The surface this binder covers is a mixed one: two helices offer a patch of mostly apolar side chains, and the loops beside them add an aromatic ring and acidic groups. It belongs to an anti-sigma factor antagonist from Streptomyces, a member of a protein family that helps control transcription by countering anti-sigma factors. The binder is a nanobody, which meets the target through its three variable loops, CDR1, CDR2 and CDR3. No structure or change in binding described here was measured; all are computed, and whether any of these designs binds in reality is unknown.

Target sequence: MPPHHGARPRPLPSEQTAATADISVVSLHGAIDHHTVDDLSDTLLFPRGTAAARTVINLSAVTFIDSSGINAFITAHHAAQRAGGWLRLAGPIEPVLRVIQIVGLDEIMGCYPSTRRALAA

Starting binder sequence: QVQLVESGGGLVQAGGTLKLSCAASGSISNILERAWYRQAPGKQRELVASITFIGIKRYADSVKGRFTISKDNAENTLYLRMNSLKPEDTAVYYCKAYDGRDRELEAYWGQGTQVTVSS

Predicted complex (target, then binder):
Amino acid sequence: MPPHHGARPRPLPSEQTAATADISVVSLHGAIDHHTVDDLSDTLLFPRGTAAARTVINLSAVTFIDSSGINAFITAHHAAQRAGGWLRLAGPIEPVLRVIQIVGLDEIMGCYPSTRRALAA
Amino acid sequence: QVQLVESGGGLVQAGGTLKLSCAASGSISNILERAWYRQAPGKQRELVASITFIGIKRYADSVKGRFTISKDNAENTLYLRMNSLKPEDTAVYYCKAYDGRDRELEAYWGQGTQVTVSS
């Protein structure tokens, strides 16, 4: 995994839990933008522990997302598909959900109203 | 600030073809969706076609199969190729950009270009 070059990115606070042996839940907090997106990408592409290819992203504490964040989710989605898994989005609040729907990200990957729903899909 | 300028309108006979262009300038780094709308006299402005920054295209039923939306990211230009034009396509065509910067969704509009299709 190559290191980042240039200016250091701002952290995007996250926590990761195993919902099952094969499924991880990554809960993100705050704004996903060009300042935080490199940290987000590291979190999504280099998960801790097992090489789980099945991830639910809990967006319920995410307040903002821009095009850089959307691109990061697309990249992570394709990486998950290549590994035989999936990436699912869960619980976006209304302003974030509108961005997801405007760009059509919910046409590319599953987007669910809650983590529970995303895990049951 | 995003500025949008349409061009390519004009008078054309039914069955003809036109290609509209919309040049975007200014701060265009977070444009989530770009679209063409049209407004005929006495009617409400209606969506014709849209393309999201990830490439998903959407069309009004009345133009599907006849119109094609596309973009050139290098020149920040949106296009609408209109084939098999009908008199009912006569309208002022507007370019729209939907910007998600600054935590608010903002719509920017051009001034419009007239398309007139004679029977």

Numbering runs sequentially along each chain. In the starting model, binder Leu32 (CDR1) and Thr52, Phe53 and Ile54 (CDR2) gather around target Val103, while Tyr98 and Leu105 (CDR3) lie against Ile102. Polar contacts sit at the edges: Asn30 hydrogen-bonds to Ser67, and Arg58 forms a salt bridge with Glu107. Each variant below is compared with the incumbent, the best design so far, which at first is this starting binder.

The first variant carries N30D/E33H/Y98W, two mutations in CDR1 and one in CDR3. N30D/E33H/Y98W is predicted to be a large loss for binding, and the incumbent stays. In the incumbent, Asn30 bonds to target Ser67 and rests against Asp66, Glu33 only grazes Ile102, and Tyr98 lies against Ile102. The model settles on no reliable placement for the variant, so the contacts cannot say which mutation is at fault.

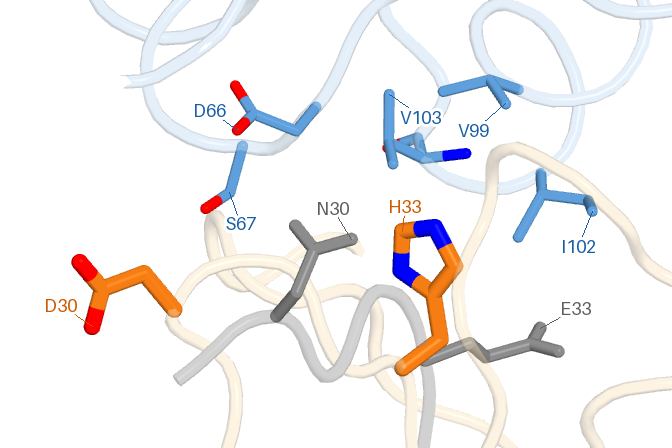
N30D and E33H laid onto the earlier design's pose, with the old side chains in gray, the new ones in orange and target residues Asp66, Ser67, Val99, Ile102 and Val103 in blue. Here and below, any dashes link polar atoms that lie close in one sampled model; only those that persist from model to model count as bonds in the text.

The next variant carries F53M in CDR2 and G100T in CDR3. The binder bearing F53M/G100T is predicted to stick to the target far better than the running best, and becomes the incumbent. Met53 keeps Phe53's contacts with target Ser67, Ile70 and Val103 but gives up Asn71. Thr100 now lies against Phe64, which Gly100 hardly reached; a glycine has no side chain to offer, so this added contact may contribute. Elsewhere, Arg103 gains a salt bridge with Asp33 and Leu32 reaches Ile102, while Asn30 loses its bond to the backbone of Ser67. The two mutations' shares cannot be separated.

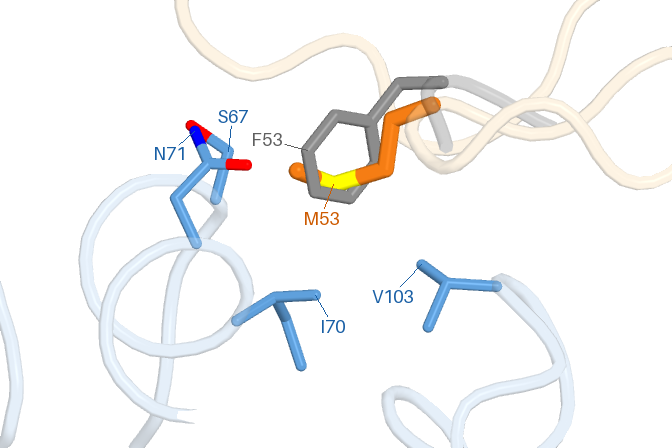
F53M in CDR2, with target residues Ser67, Ile70, Asn71 and Val103.

T52S/I56V/D99L follows, with two mutations in CDR2 and one in CDR3. Following T52S/I56V/D99L, the modelled complex shows improved binding, and the variant is carried forward. Ser52 retains both of Thr52's contacts with target Val103: packing, and a hydrogen bond to its backbone. Val56 still touches Gly104 but no longer Glu107, and residue 99 has no lasting contact before or after. The gains lie elsewhere: Glu33 meets Ile102, Ile54 meets Leu105, and Arg58 bonds to the backbone of Gln101. The smaller side chains may let the loop settle closer, though the contacts do not prove it.

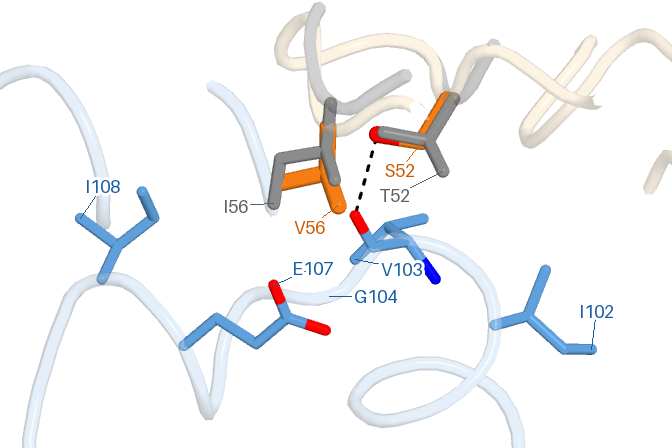
T52S and I56V in CDR2, with target residues Ile102, Val103, Gly104, Glu107 and Ile108.

R58K/R103K/L105I changes one CDR2 residue and two in CDR3. R58K/R103K/L105I is predicted to be binding-neutral, and the incumbent is kept. Arg58 holds target Glu107 through a salt bridge and bonds to the backbone of Gln101 and Ile102; Lys58 is left with only slight contact. Lys103 keeps Phe64 but loses the salt bridge with Asp33. Against this, Ile105 adds Val99 to Leu105's contacts with Arg98 and Ile102, and Leu32 regains Ile102. The extra apolar contact may offset the lost polar ones.

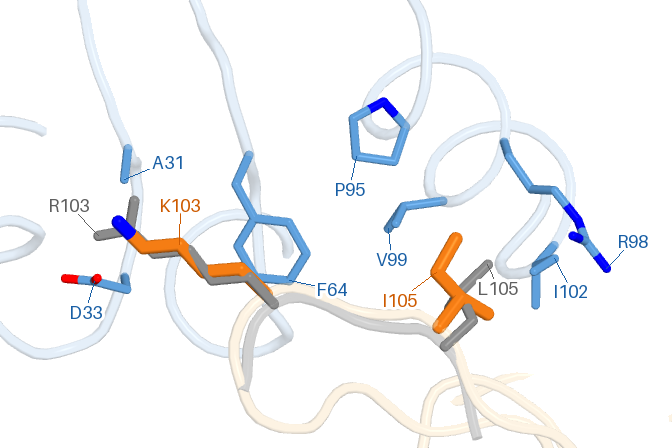
R103K and L105I in CDR3, with target residues Ala31, Asp33, Phe64, Pro95, Arg98, Val99 and Ile102.

S52Y/R103N/L105Y places one mutation in CDR2 and two in CDR3. The binder bearing S52Y/R103N/L105Y is expected to stick to the target far worse than the running best, and is dropped. Tyr52 lies against target Ile102 and Val103 but loses Ser52's bond to the Val103 backbone. Asn103 replaces the salt bridge to Asp33 with an uncharged hydrogen bond. Tyr105 leaves Arg98 and Ile102 for Phe64, Val99 and the backbone of Ile65. Arg58 also loses its bond to the Gln101 backbone. Tyrosine is much larger than serine, and its bulk at position 52 may disturb the neighboring contacts.

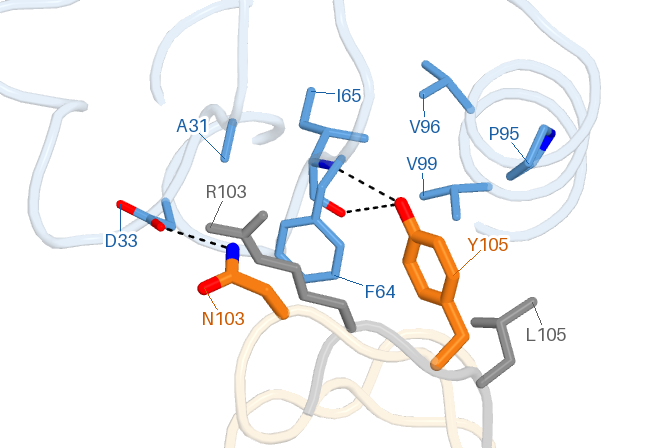
R103N and L105Y in CDR3, with target residues Ala31, Asp33, Phe64, Ile65, Pro95, Val96 and Val99.

L32N/M53Q/R103A touches all three loops. Following L32N/M53Q/R103A, the complex shows severely impaired binding in the predictions, and the incumbent stands. Leu32 sits against target Ser67, Val99 and Val103, Met53 against Ser67, Ile70 and Val103, and Arg103 pairs with Asp33 beside Phe64. The variant's pose is too uncertain to read contacts from. Two of the mutations put polar amides where apolar side chains met apolar neighbors, which is a plausible cost, but the three effects remain tangled.

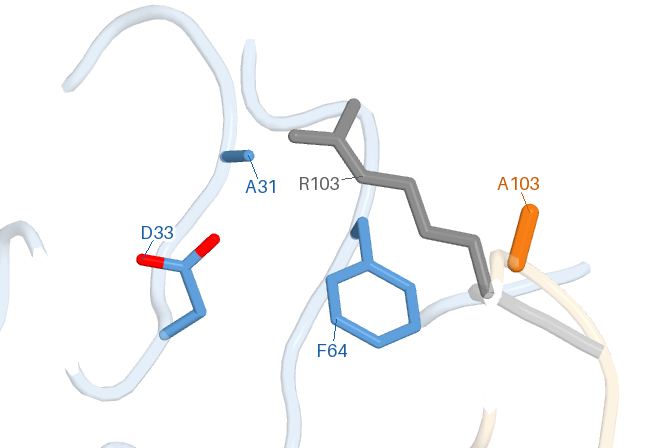
R103A laid onto the earlier design's pose, with target residues Ala31, Asp33 and Phe64.

N30D/E33I lies wholly in CDR1. N30D/E33I is predicted to be binding-neutral, so the incumbent does not change. Asp30 loses Asn30's hydrogen bond to target Ser67 and only brushes it. Ile33 keeps the contact with Ile102 that Glu33 had, while the unchanged Tyr98 lets go of that same residue. An apolar side chain suits Ile102 and may make up for what is lost, but the contacts do not settle the matter.

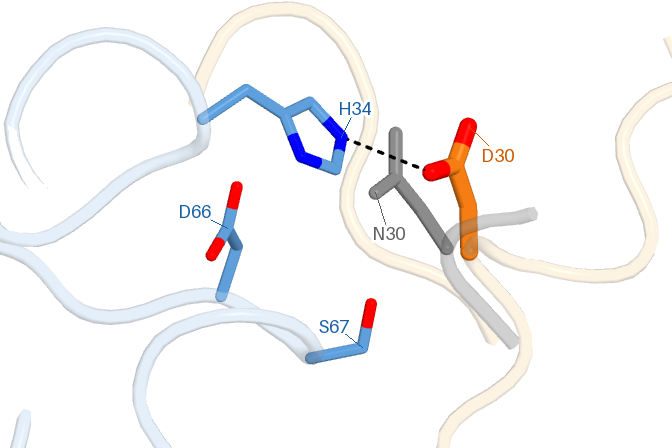
N30D in CDR1, with target residues His34, Asp66 and Ser67.

R58K/Y98D/R103Y pairs a CDR2 mutation with two in CDR3. The binder bearing R58K/Y98D/R103Y is predicted to stick to the target about as well as the running best, and is not carried forward. Lys58 again lacks the firm contacts of Arg58 with target Glu107 and the nearby backbone, and Asp98 loses Ile102. Tyr103 gives up the salt bridge to Asp33 but hydrogen-bonds to it and lies against both Asp33 and Phe64. Tyrosine, being both aromatic and polar, can plausibly serve both neighbors and so balance the losses.

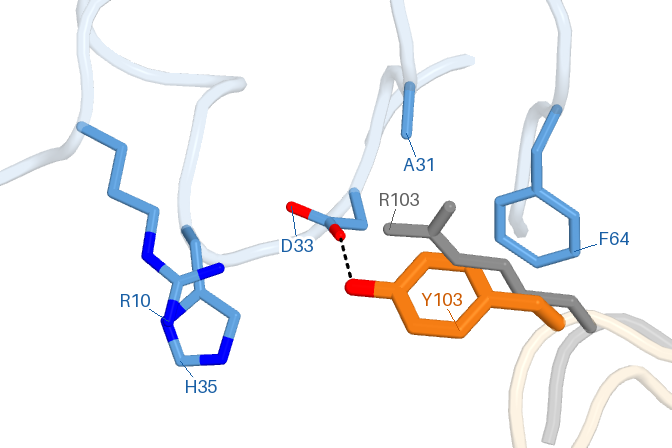
R103Y in CDR3, with target residues Arg10, Ala31, Asp33, His35 and Phe64.

N30Y/L32V/R58L has two mutations in CDR1 and one in CDR2. Following N30Y/L32V/R58L, the modelled complex shows much weaker binding, and the variant is set aside. Tyr30 loses the bond to target Ser67, Val32 no longer reaches Val99, and Leu58 has no lasting contact where Arg58 held Glu107 and two backbone positions. Thr100 gains contacts with Asp66, Ser67 and Val99, evidently without making up the difference. Leucine has no charge to offer Glu107, a likely part of the loss.

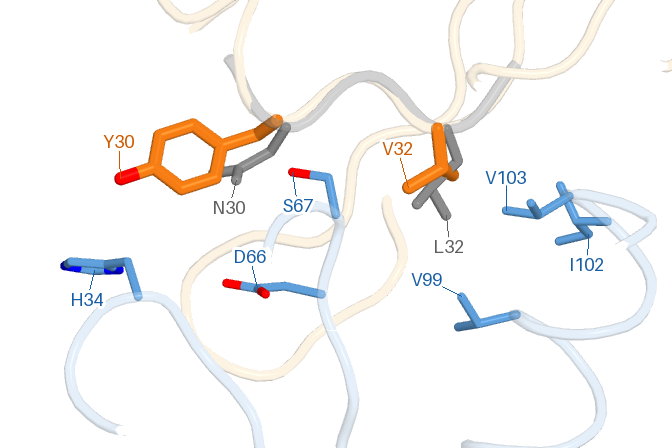
N30Y and L32V in CDR1, with target residues His34, Asp66, Ser67, Val99, Ile102 and Val103.

R58A/R103S shortens two arginines, one in CDR2 and one in CDR3. R58A/R103S is predicted to be a loss for binding, and the incumbent remains. Ala58 makes no steady contact, so the salt bridge with target Glu107 and the backbone bonds disappear. Ser103 still touches Phe64 but no longer pairs with Asp33. Removing two positive charges that face acidic residues probably explains much of this, although the variant cannot divide the cost between them.

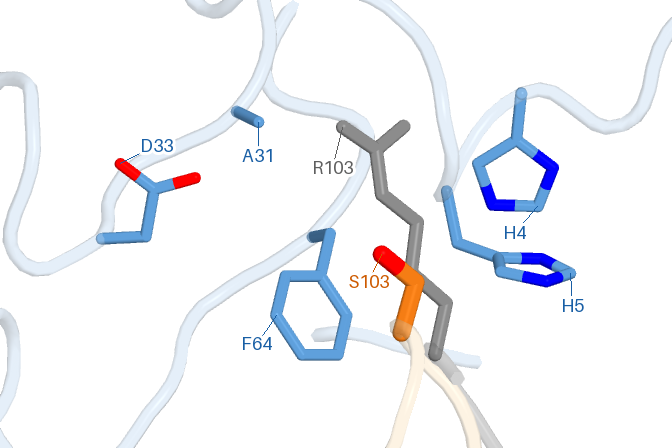
R103S in CDR3, with target residues His4, His5, Ala31, Asp33 and Phe64.

E33Y/Y98L/L105Y changes one CDR1 residue and two in CDR3. The binder bearing E33Y/Y98L/L105Y is predicted to stick to the target as well as the running best, no better, and the incumbent is retained. Tyr33 keeps the contact with target Ile102, whereas Leu98 nearly loses it. Tyr105 trades Arg98 and Ile102 for Phe64, Pro95, Val99 and a hydrogen bond to the backbone of Ile65. The larger aromatic ring seems able to replace the contacts that leucine gives up.

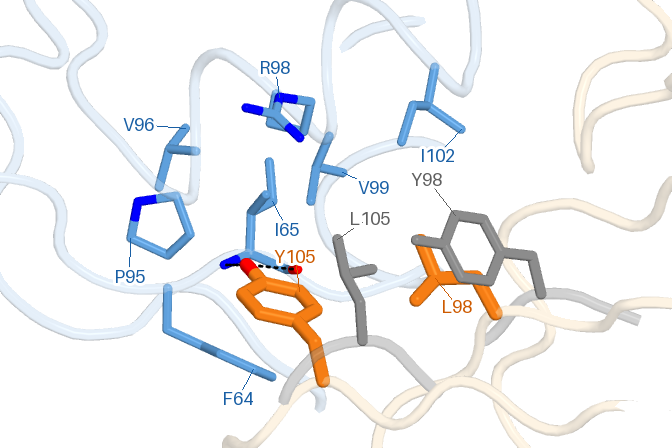
Y98L and L105Y in CDR3, with target residues Phe64, Ile65, Pro95, Val96, Arg98, Val99 and Ile102.

E33A/Y98D/R103Y again combines one CDR1 mutation with two in CDR3. Following E33A/Y98D/R103Y, the complex shows improved binding by prediction, and this variant becomes the incumbent. Ala33 has little contact with target Ile102, but Asp98 now rests against it. Tyr103 spans Ala31, Asp33 and Phe64 and hydrogen-bonds to Asp33, while Arg58 loses one backbone bond, to Ile102. Y98D/R103Y was neutral alongside R58K, so the difference may come from E33A, from keeping Arg58, or from both.

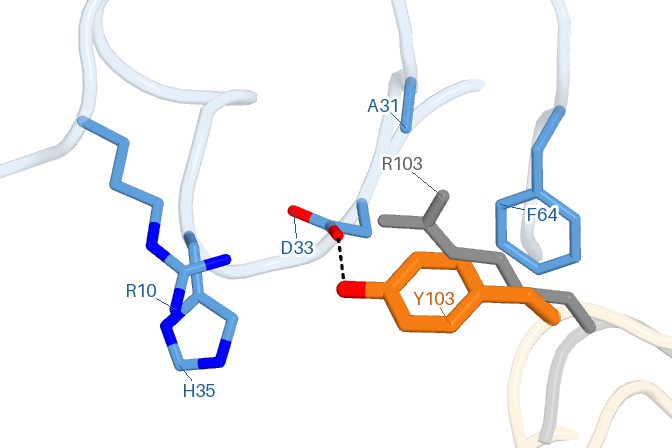
R103Y in CDR3, with target residues Arg10, Ala31, Asp33, His35 and Phe64.

S52I/V56S/E104W has two mutations in CDR2 and one in CDR3. S52I/V56S/E104W is predicted to be a heavy loss for binding, and the incumbent is unchanged. Ile52 still lies against target Val103 but cannot make Ser52's side-chain hydrogen bond to its backbone. Ser56 exchanges contact with Gly104 for a bond to Glu107, and Trp104, like Glu104, scarcely meets Phe64. Ile54 gains a backbone-to-backbone bond with Val103 yet its side chain leaves Ile74, Val103 and Leu105. The bulkier residue 52 may be what shifts it.

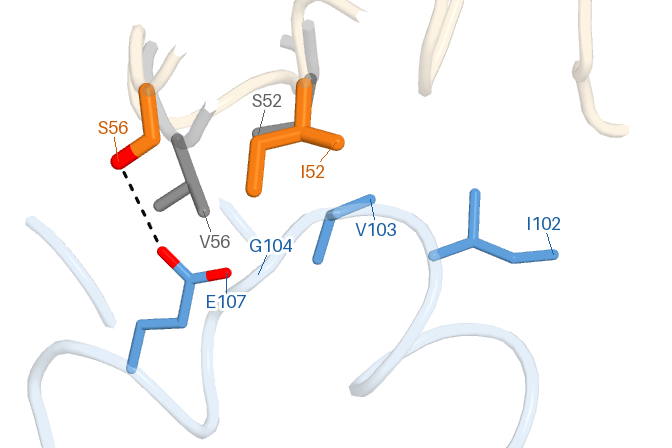
S52I and V56S in CDR2, with target residues Ile102, Val103, Gly104 and Glu107.

S52R/D98S/L105M alters one CDR2 residue and two in CDR3. The binder bearing S52R/D98S/L105M is expected to stick to the target far worse than the running best, and goes no further. Ser52 bonds to the backbone of target Val103, Asp98 touches Ile102, and Leu105 covers Arg98 and Ile102. No dependable pose emerges for the variant, so its own contacts are unknown. Arginine's size and charge sit poorly beside Val103, a possible cause that the other two mutations leave unproven.

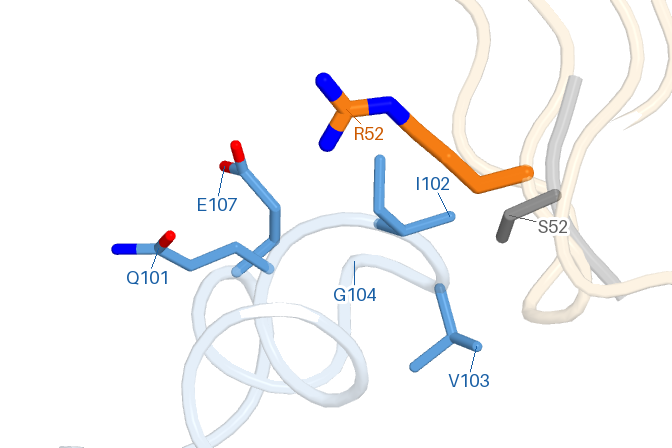
S52R in CDR2, with target residues Gln101, Ile102, Val103, Gly104 and Glu107.

L32V/R58K/D98E places one mutation in each loop. Following L32V/R58K/D98E, the complex shows impaired binding in the model, and the incumbent holds. Val32 loses target Val99, though Thr100 picks it up. Lys58 keeps the bond to the Gln101 backbone but not the salt bridge with Glu107, and Glu98 still lies against Ile102. Tyr103 no longer packs against Asp33. Valine is smaller than leucine and fills less of the apolar patch, which may account for part of the loss.

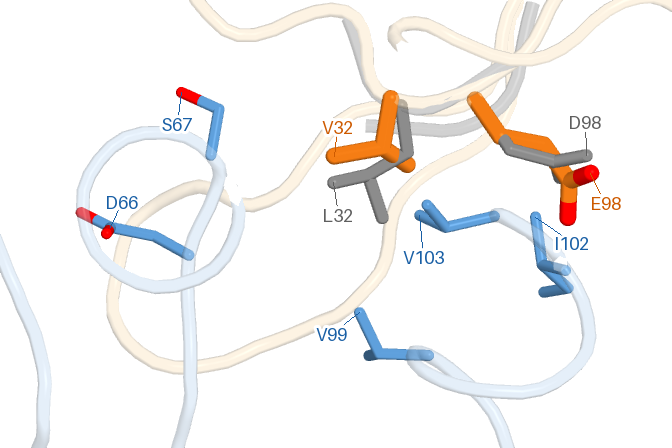
L32V in CDR1 and D98E in CDR3, with target residues Asp66, Ser67, Val99, Ile102 and Val103.

N30H/S52G/Y103E also takes one residue from each loop. N30H/S52G/Y103E is predicted to be a loss for binding, and the incumbent is kept. His30 loses the hydrogen bond to target Ser67, and Gly52, with no side chain, loses the bond to the Val103 backbone. Glu103 still meets Phe64 but brings a negative charge close to Asp33, where repulsion is likely. New contacts from Ala33 to Ile102 and from Val56 to Glu107 and Ile108 do not compensate.

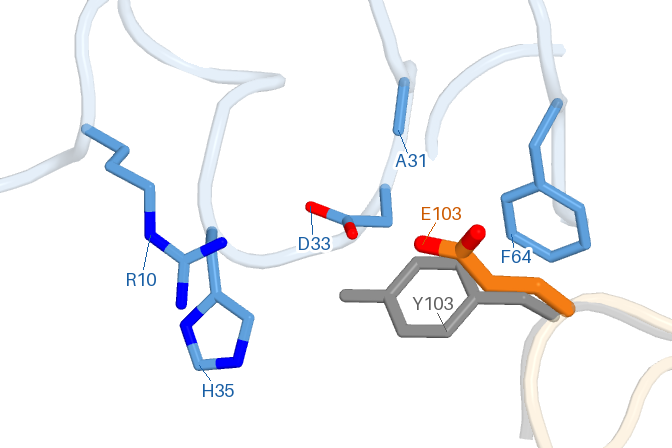
Y103E in CDR3, with target residues Arg10, Ala31, Asp33, His35 and Phe64.

The best design overall is therefore the one that took on E33A/Y98D/R103Y, on top of F53M/G100T and T52S/I56V/D99L. It is predicted to bind far better than the starting binder, with a confidently modelled interface.

Final binder sequence: QVQLVESGGGLVQAGGTLKLSCAASGSISNILARAWYRQAPGKQRELVASISMIGVKRYADSVKGRFTISKDNAENTLYLRMNSLKPEDTAVYYCKADLTRDYELEAYWGQGTQVTVSS

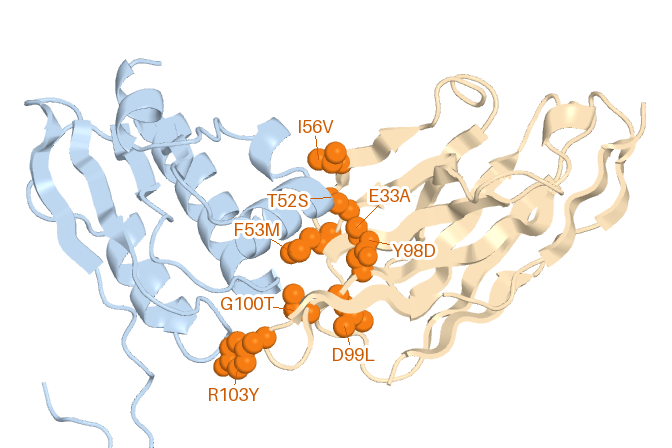
The whole final complex, with the target in pale blue, the binder in pale orange and the side chains that differ from the start as orange spheres.

What this target wants, as the predictions favor it, is an apolar center with well-matched polar contacts around it. At the center, Leu32, Met53 and Ile54 cover target Val103 and its neighbors. Position 32 calls for a full-sized apolar side chain, since valine and asparagine appear only in losing variants; glutamine at 53 does too. Position 52 favors a small side chain with a hydroxyl group: threonine and serine both reach the Val103 backbone, while tyrosine, isoleucine, arginine and glycine all occur in losing company. At the edge, position 58 favors arginine opposite Glu107. Lysine is sometimes tolerated, but leucine and alanine come only with losses.

Position 103 should satisfy both Asp33 and Phe64. Tyrosine and arginine do so in different ways, and lysine is tolerated once; a negative charge there is best avoided. Thr100 usefully covers Phe64. Position 105 favors leucine, with isoleucine and tyrosine possible in some settings, and positions 33 and 98 are more permissive. Most of these mutations were tried in combination, so each preference is a lead to test singly, not a settled rule.